Engineer: The chemical problem here is to cover a surface that mixes exposed aromatic and aliphatic side chains with acids, bases and amides. The target is a GCN5-related N-acetyltransferase from Lactobacillales, possibly just one domain of it, and the binder is a 66-residue minibinder.

Target sequence: MKISGTTYLETNRLFLRPLSVADAPQMFENWASDADSTHFLTWEPHNNLEDVWDNIKIRENKYLLDNFYDWGIVIKGTNTLIGTITVVHQDNRIKMFEIGYVIGKSWWGKGYLPEALDYIVNYLFHATDVRRIEAKCDIRNQQSKKVLEKCGFTFEGILRQRSYSNAGMSDSCMYSILRNESIKPLLEK

Starting binder: MEDEEPPTAEDLKEFSKAYKEFFKEMEKKRNPDNPSKNLEAYLKGEKKLLEKFMKKLKKKRKKKRQ

The predicted pose of the binder on its target:
Amino acid sequence: MKISGTTYLETNRLFLRPLSVADAPQMFENWASDADSTHFLTWEPHNNLEDVWDNIKIRENKYLLDNFYDWGIVIKGTNTLIGTITVVHQDNRIKMFEIGYVIGKSWWGKGYLPEALDYIVNYLFHATDVRRIEAKCDIRNQQSKKVLEKCGFTFEGILRQRSYSNAGMSDSCMYSILRNESIKPLLEK
Amino acid sequence: MEDEEPPTAEDLKEFSKAYKEFFKEMEKKRNPDNPSKNLEAYLKGEKKLLEKFMKKLKKKRKKKRQ
Repeated sequence: MKISGTTYLETNRLFLRPLSVADAPQMFENWASDADSTHFLTWEPHNNLEDVWDNIKIRENKYLLDNFYDWGIVIKGTNTLIGTITVVHQDNRIKMFEIGYVIGKSWWGKGYLPEALDYIVNYLFHATDVRRIEAKCDIRNQQSKKVLEKCGFTFEGILRQRSYSNAGMSDSCMYSILRNESIKPLLEK
Repeated sequence: MEDEEPPTAEDLKEFSKAYKEFFKEMEKKRNPDNPSKNLEAYLKGEKKLLEKFMKKLKKKRKKKRQ
């Protein structure tokens, strides 16, 4: 399986799918307008639906690309949209993806983000020739550190004064996972 | 671009209200034993809701220009 992009994926408890502008009300309510949920993100909380709509519209045009990877995280059964996982940078010279993610505060601590991220990382290694997937998180973001550790990422070090977020300038923790470390079957769960 | 006028904040408040009502109706109809069918029905209804909204927006914009 070598053709990818943002394809429809399914885990035990989640659907992972492209966003549409119809998702704007849930995105706004469930994380994009919430200061706590966006605290360590590089973009400000959206104070209005118009900004959320525009944000999603930009993504909609990108889903046609075979190299755009941006999933909404949806809880099975309720169809509640709780967050996103995105490949935010790619470096084809070293076959590297950088991922970013957000999950609304109401769904923290329930294992949803590790479940989605583990599946997406495994998918990316099977569907592409990527060799290294990395994530940076603010040194103060303990929840993000726990997610990355649960998903088998290796801590590589601290990047001093590397990140600017809603929490201000900060050091970043660099984590990575390599292709040869991801030996799980795509449908292990 | 001139051809791509975004919805206003007021338009989106109306959409959000209609969406919440739609979501409540889908919650009443869901079958917890068949989440894929629930999602399929949800996405189909969501698409119809969005199409209705965009039609209404076009009419409103044409009326305003006349």

How does the binder sit at the outset?

Analyst: Every structure and outcome here is computed from models of the complex, not measured. The binder lays two helices across the site. Its Pro7, Leu12, Phe15, Leu50, Phe53 and Met54 gather around target Trp53, while its Tyr19 and Tyr42 hydrogen-bond to target Gln26. Further along, it reaches target Phe15 and the stretch from Lys76 to Asn79. Each candidate is compared with the baseline, the best design up to that point.

Engineer: What does the swap E46Q, in the binder's second helix, do?

Analyst: It ranks better and becomes the baseline. Binder Glu46 lies against target Ala22, with its negative charge close to that of target Asp23. Gln46 keeps the Ala22 contact and hydrogen-bonds to Asp23. An amide of nearly the same shape probably helps by turning repulsion into attraction, even though binder Arg30 loses its hydrogen bond to the backbone of target Gly77.

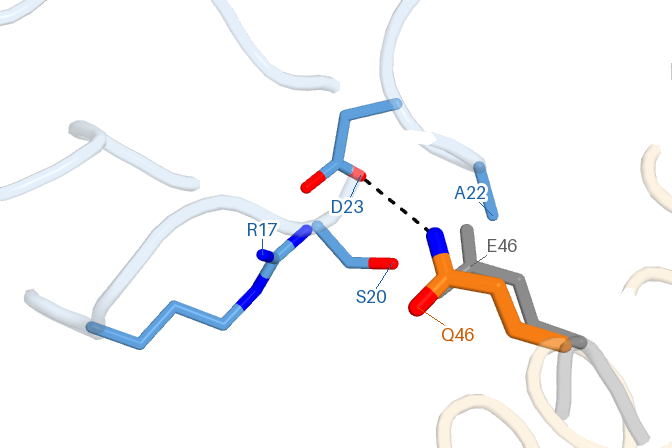
E46Q is shown near target Ala22 and Asp23, with the old side chain gray, the new one orange and the target's residues blue. These views use one predicted model apiece and draw its polar contacts as dashes; some don't hold up in repeat predictions, and the text doesn't count them.

Engineer: How does L50E, a turn further along that helix, fare?

Analyst: Predicted affinity decreases sharply. Binder Leu50 nestles against target Val21, Ala22 and Trp53. Glu50 keeps only Val21 and brings its charge near target Glu60. Lost nonpolar contact and repulsion between the acids are both plausible costs.

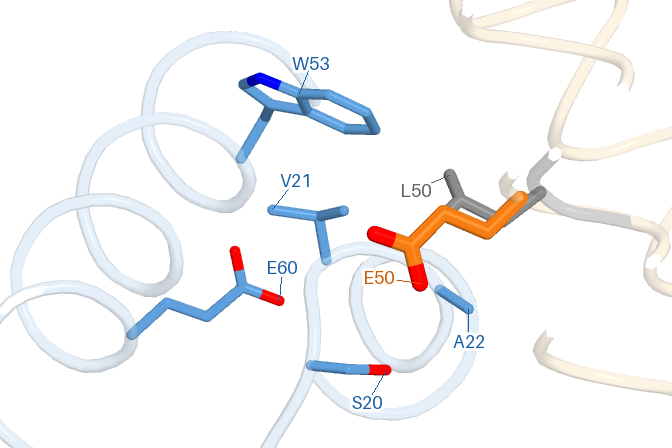
L50E is shown with target Val21, Ala22, Trp53 and Glu60.

Engineer: And S16A, in the first helix?

Analyst: The ranking is essentially unchanged, so the baseline keeps Ser16. Either side chain touches target Pro25, which suggests that the serine hydroxyl adds little.

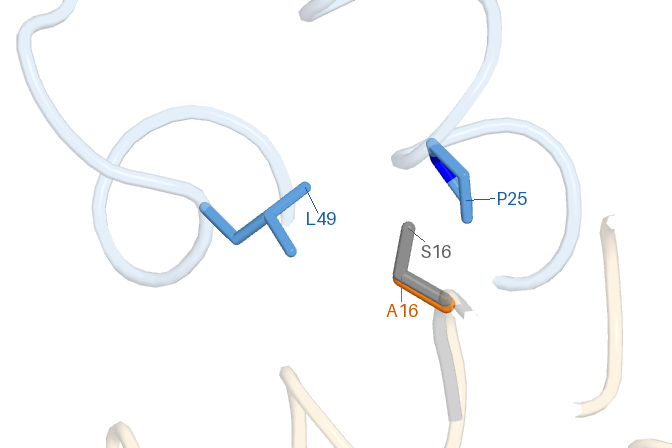
S16A is shown beside target Pro25 and Leu49.

Engineer: What happens with L50K?

Analyst: The modelled interaction gets weaker. Binder Lys50 forms a salt bridge with target Glu60, but leucine's contacts with Val21, Ala22 and Trp53 disappear, and the binder sits in a different pose. Since both charges do worse, this position seems to need nonpolar contact more than a charge partner. Leu50 stays.

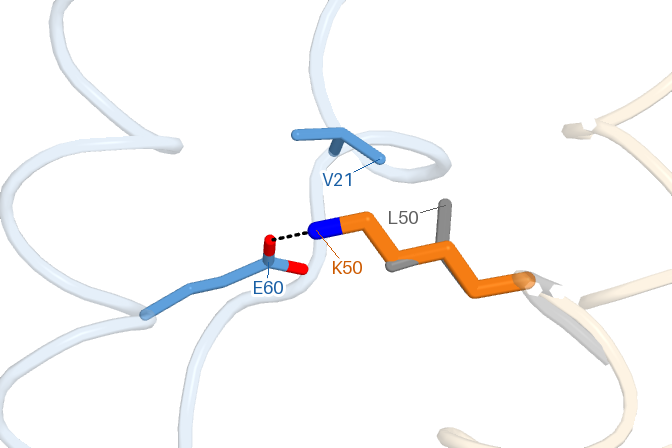
L50K is shown with target Val21 and Glu60, the old binder laid onto the new pose.

Engineer: What about P35Y and L39N together, near the start of the second helix?

Analyst: That candidate ranks far worse and is dropped. In the baseline, binder Pro35 touches target Phe15 and Lys76, and binder Leu39 also leans on that phenylalanine. With both replaced, the prediction gives no reliable placement for the binder, so there are no new contacts to interpret. This pair alone cannot tell us which swap is responsible.

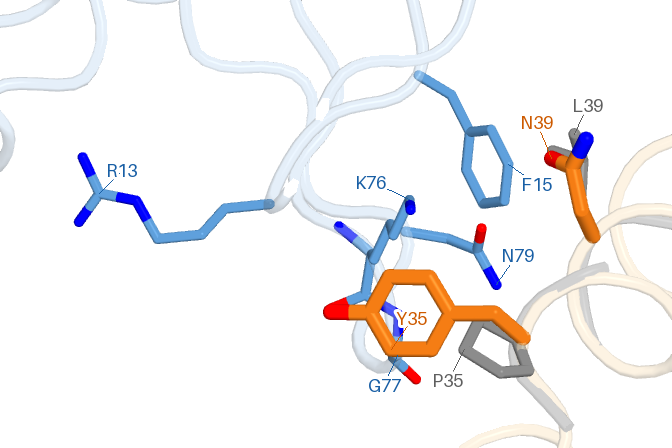
P35Y and L39N are shown near target Phe15, Lys76 and Asn79, the variant laid onto the baseline's pose.

Engineer: How does P35Y do by itself?

Analyst: Predicted affinity holds about level, and the baseline is unchanged. Binder Tyr35 keeps proline's contacts with target Phe15 and Lys76 and adds Gly77. Binder Arg30 also touches Gly77 and regains the hydrogen bond to its backbone, yet these additions bring no clear gain. Tyrosine is tolerated, so the pair's trouble probably comes from Asn39 or from the combination.

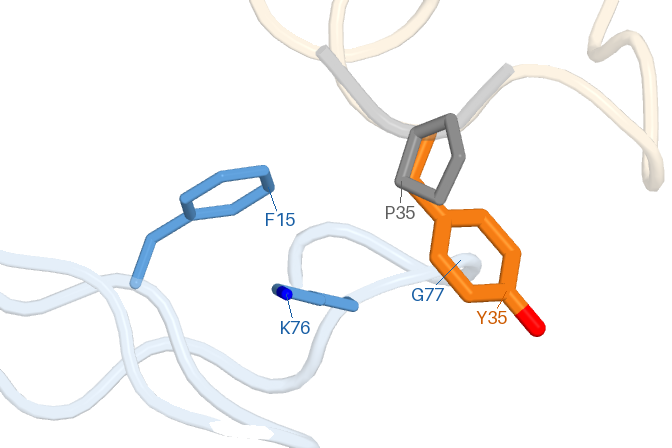
P35Y is shown with target Phe15, Lys76 and Gly77.

Engineer: What comes of L43K, in the middle of the second helix?

Analyst: The modelled interaction gets much weaker. Binder Leu43 rests against target Tyr8 and Arg17, whereas the lysine candidate cannot be positioned with confidence. A positive charge beside Arg17, in place of a branched nonpolar group, may be the difficulty, but that is inferred from the baseline alone. The leucine remains.

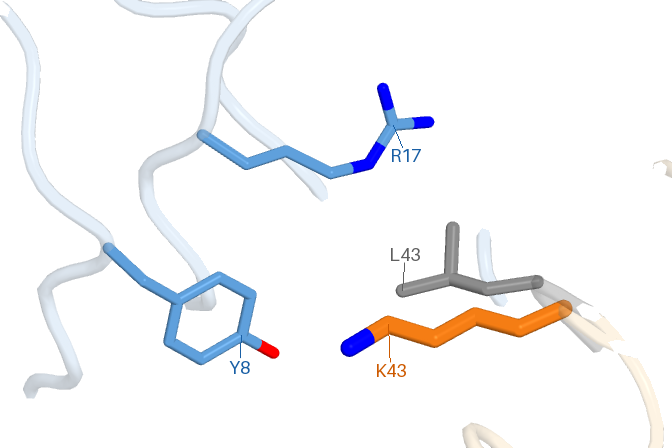
L43K is shown with target Tyr8 and Arg17.

Engineer: And P7K, in the binder's opening loop, with K13H in the first helix?

Analyst: Predicted affinity decreases steeply, and neither swap is kept. Binder Pro7 lies against target Trp53, while binder Lys13 has no consistent partner on the target. The candidate has no dependable binding arrangement. Losing a rigid proline ring against the tryptophan is a plausible cause, but neither swap is seen alone.

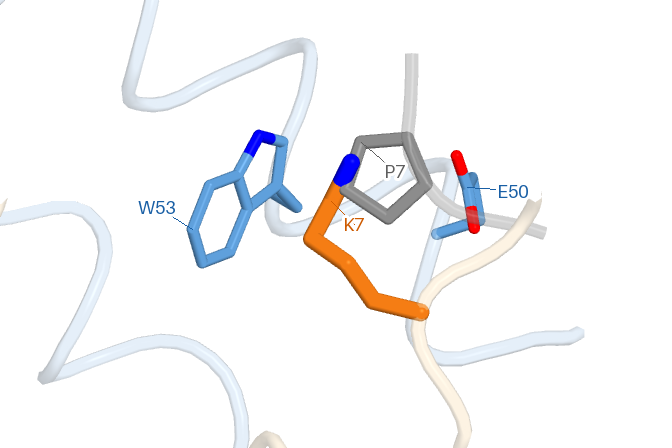
P7K is shown near target Glu50 and Trp53.

Engineer: What does F23L do, further along the first helix?

Analyst: It ranks worse, so it is set aside. Binder Phe23 reaches target Asn79, but Leu23 loses that contact and only grazes Gln26. Binder Arg30 picks up a contact with target Gly77, which does not make up the difference. Leucine may simply be too short to reach across.

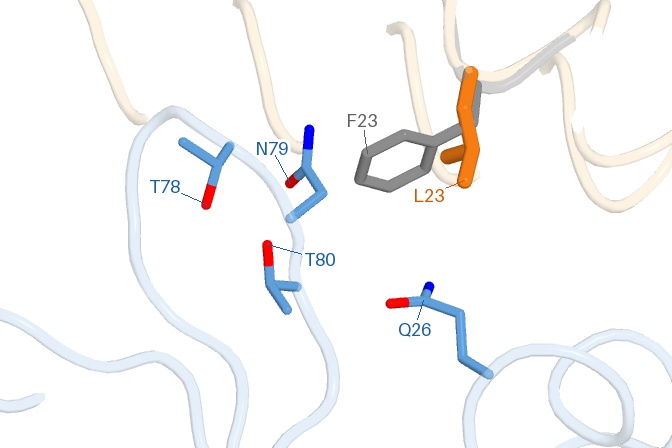
F23L is shown with target Gln26, Thr78, Asn79 and Thr80.

Engineer: How about L39W?

Analyst: This one ranks far worse. Where binder Leu39 touches only target Phe15, Trp39 spreads over Tyr8, Phe15 and Arg17. Meanwhile, binder Pro35 loses its hold on target Phe15 and Lys76. The bulky ring may be pushing the start of the helix away, so one residue's extra contacts come at a neighbour's expense. The baseline stands.

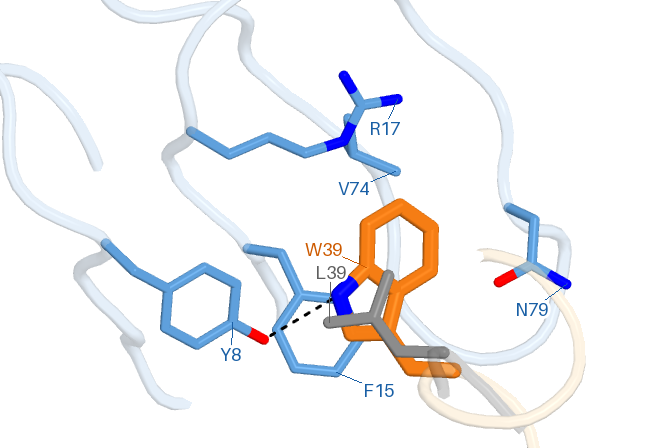
L39W is shown with target Tyr8, Phe15 and Arg17.

Engineer: What is the result of F23R together with P35Y?

Analyst: Predicted affinity increases, and both swaps join Gln46 in the baseline. Phenylalanine at binder position 23 merely touches target Asn79. Arg23 runs along Gln26 and hydrogen-bonds to Thr80 and to the backbone of Asn79. Binder Tyr35 again adds target Gly77 to proline's contacts with Phe15 and Lys76. Because P35Y alone is neutral, the arginine is the likelier source of the gain: it is long and ends in hydrogen-bond donors suited to this polar patch.

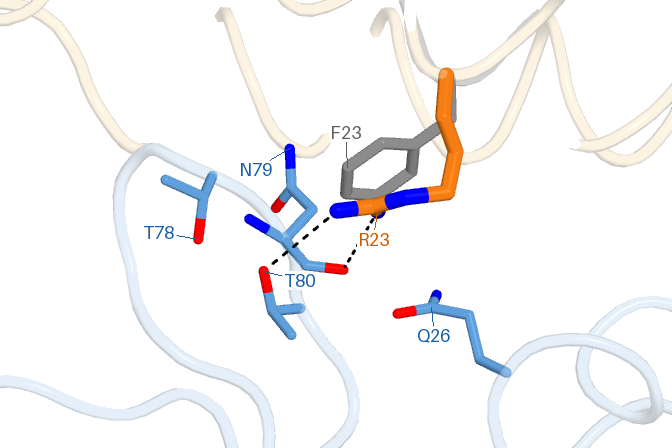
F23R is shown with target Gln26, Thr78, Asn79 and Thr80.

Engineer: How does Q46Y compare?

Analyst: The modelled interaction becomes far weaker, and Gln46 stays. The glutamine touches target Ala22 and hydrogen-bonds to Asp23, but with tyrosine the binder finds no trustworthy placement. A large, rigid ring may not fit where the flexible amide does, though there are no contacts to confirm that.

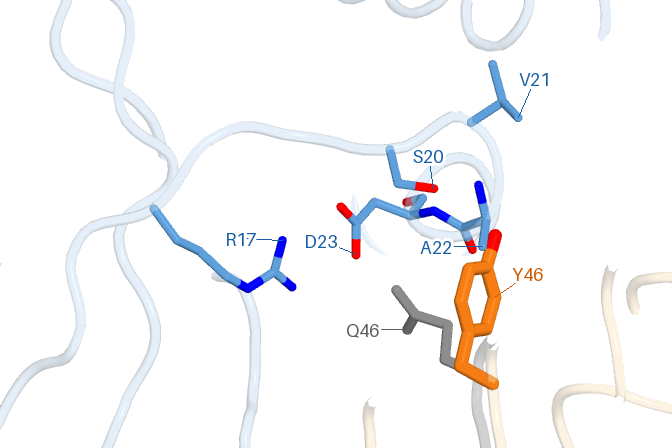
Q46Y is shown near target Ala22 and Asp23, the variant laid onto the baseline's pose.

Engineer: And R23N?

Analyst: The candidate ranks worse and is not kept. Binder Asn23 makes no lasting contact with the target, giving up arginine's links to Gln26, Asn79 and Thr80. Asparagine can donate hydrogen bonds too, but it apparently lacks the reach.

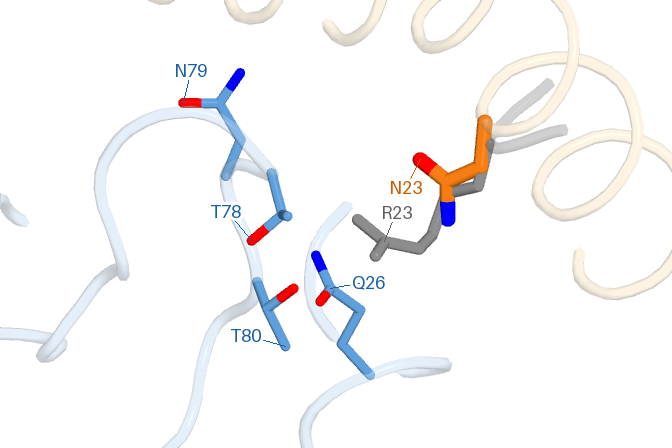
R23N is shown with target Gln26, Thr78, Asn79 and Thr80.

Engineer: What does L39N do on the present baseline?

Analyst: The modelled interaction gets stronger, and this candidate becomes the baseline. Binder Asn39 keeps leucine's contact with target Phe15 and adds a hydrogen bond to Asn79. Binder Arg30 again touches target Gly77 and bonds to its backbone.

The earlier P35Y and L39N candidate, which ranks far worse, differs from this one only in having Phe23 instead of Arg23. Perhaps the arginine holds the binder against the region around target Asn79, letting a small amide pay off there. The benefit of this swap evidently depends on the rest of the sequence.

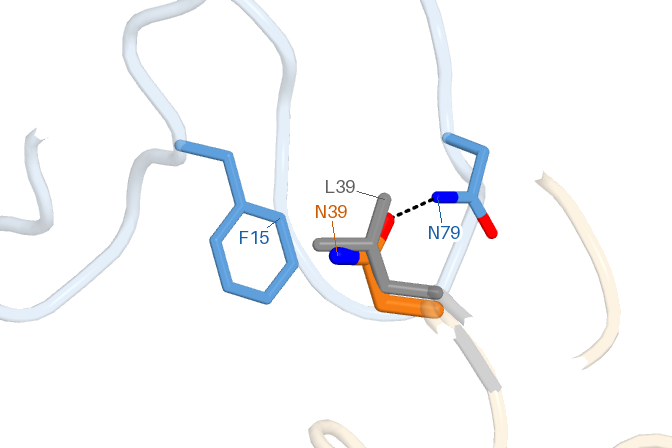
L39N is shown with target Phe15 and Asn79.

Engineer: How does R23Y fare?

Analyst: Predicted affinity decreases, so Arg23 remains. In this baseline, the arginine lies along target Gln26 and hydrogen-bonds to Thr80 and to the backbones of Thr78 and Asn79. Binder Tyr23 retains the Thr78 and Thr80 bonds but loses Gln26 and Asn79. Its hydroxyl reaches the patch, yet seems unable to replace the broader guanidinium group.

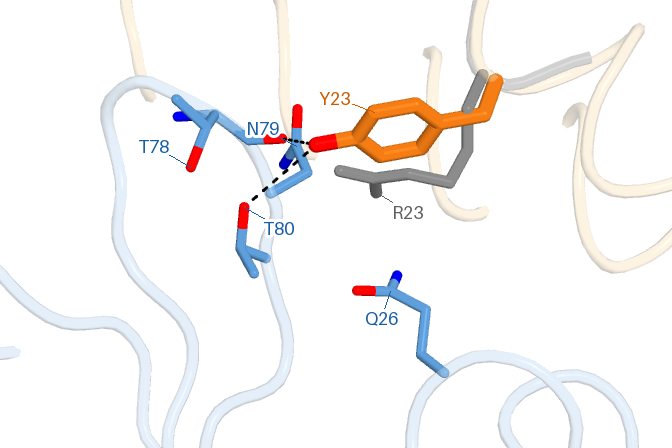
R23Y is shown with target Gln26, Thr78, Asn79 and Thr80.

Engineer: What about R23K with L43F?

Analyst: Together they rank worse, and neither is carried forward. Binder Lys23 bonds to target Thr80 and the Thr78 backbone but misses arginine's contacts with Gln26 and Asn79. Binder Leu43 touches target Arg17, whereas Phe43 has no stable partner. Hydrogen bonds also vanish elsewhere, from binder Asn39 to target Asn79, binder Tyr42 to target Gln26, and binder Gln46 to target Asp23. The disturbance spreads along the second helix, and it cannot be assigned to either swap alone.

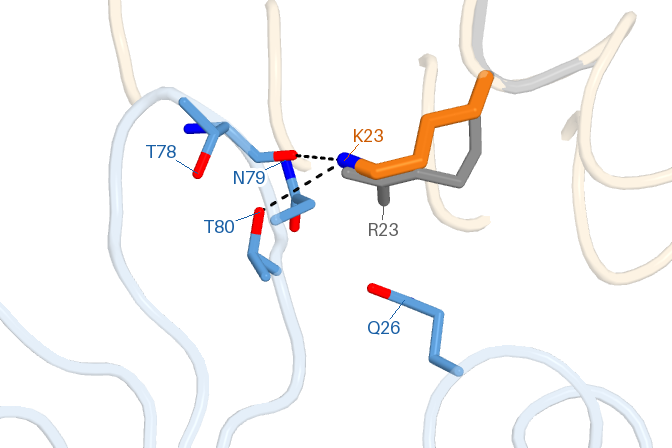
R23K is shown with target Gln26, Thr78, Asn79 and Thr80.

Engineer: Which design comes out best overall?

Analyst: The one carrying F23R, P35Y, L39N and E46Q. It ranks far better than the starting binder, and its interface is predicted with confidence.

Final binder: MEDEEPPTAEDLKEFSKAYKEFRKEMEKKRNPDNYSKNNEAYLKGQKKLLEKFMKKLKKKRKKKRQ

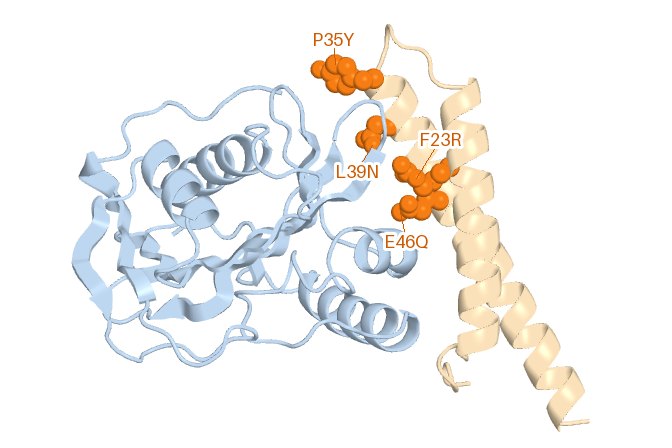
The whole final complex is shown with the target pale blue, the binder pale orange and the side chains that differ from the start as orange spheres.

Engineer: So what does this target want from a binder?

Analyst: The predictions favor nonpolar cover around target Val21, Ala22 and Trp53. Binder Leu50 supplies it and does better than either charged replacement. Binder Pro7, Leu12, Phe53 and Met54 also surround that tryptophan, though their individual contributions are untested. Leucine is likewise the best option seen at binder position 43, against target Arg17.

On the polar side, they favor hydrogen-bonding groups of the right length. That means arginine at binder position 23, reaching target Thr78, Asn79 and Thr80, and glutamine at 46, facing target Asp23. Asparagine at 39 is favored for its link to target Asn79, provided Arg23 is present. Binder Tyr19 and Tyr42 bond to target Gln26 in both the starting and final designs. There is latitude at binder position 16 for serine or alanine, and at 35 for proline or tyrosine.

The predictions weigh against an acid at binder position 46, a charge at 50, lysine at 43, short side chains at 23, and bulky rings at 39 or 46.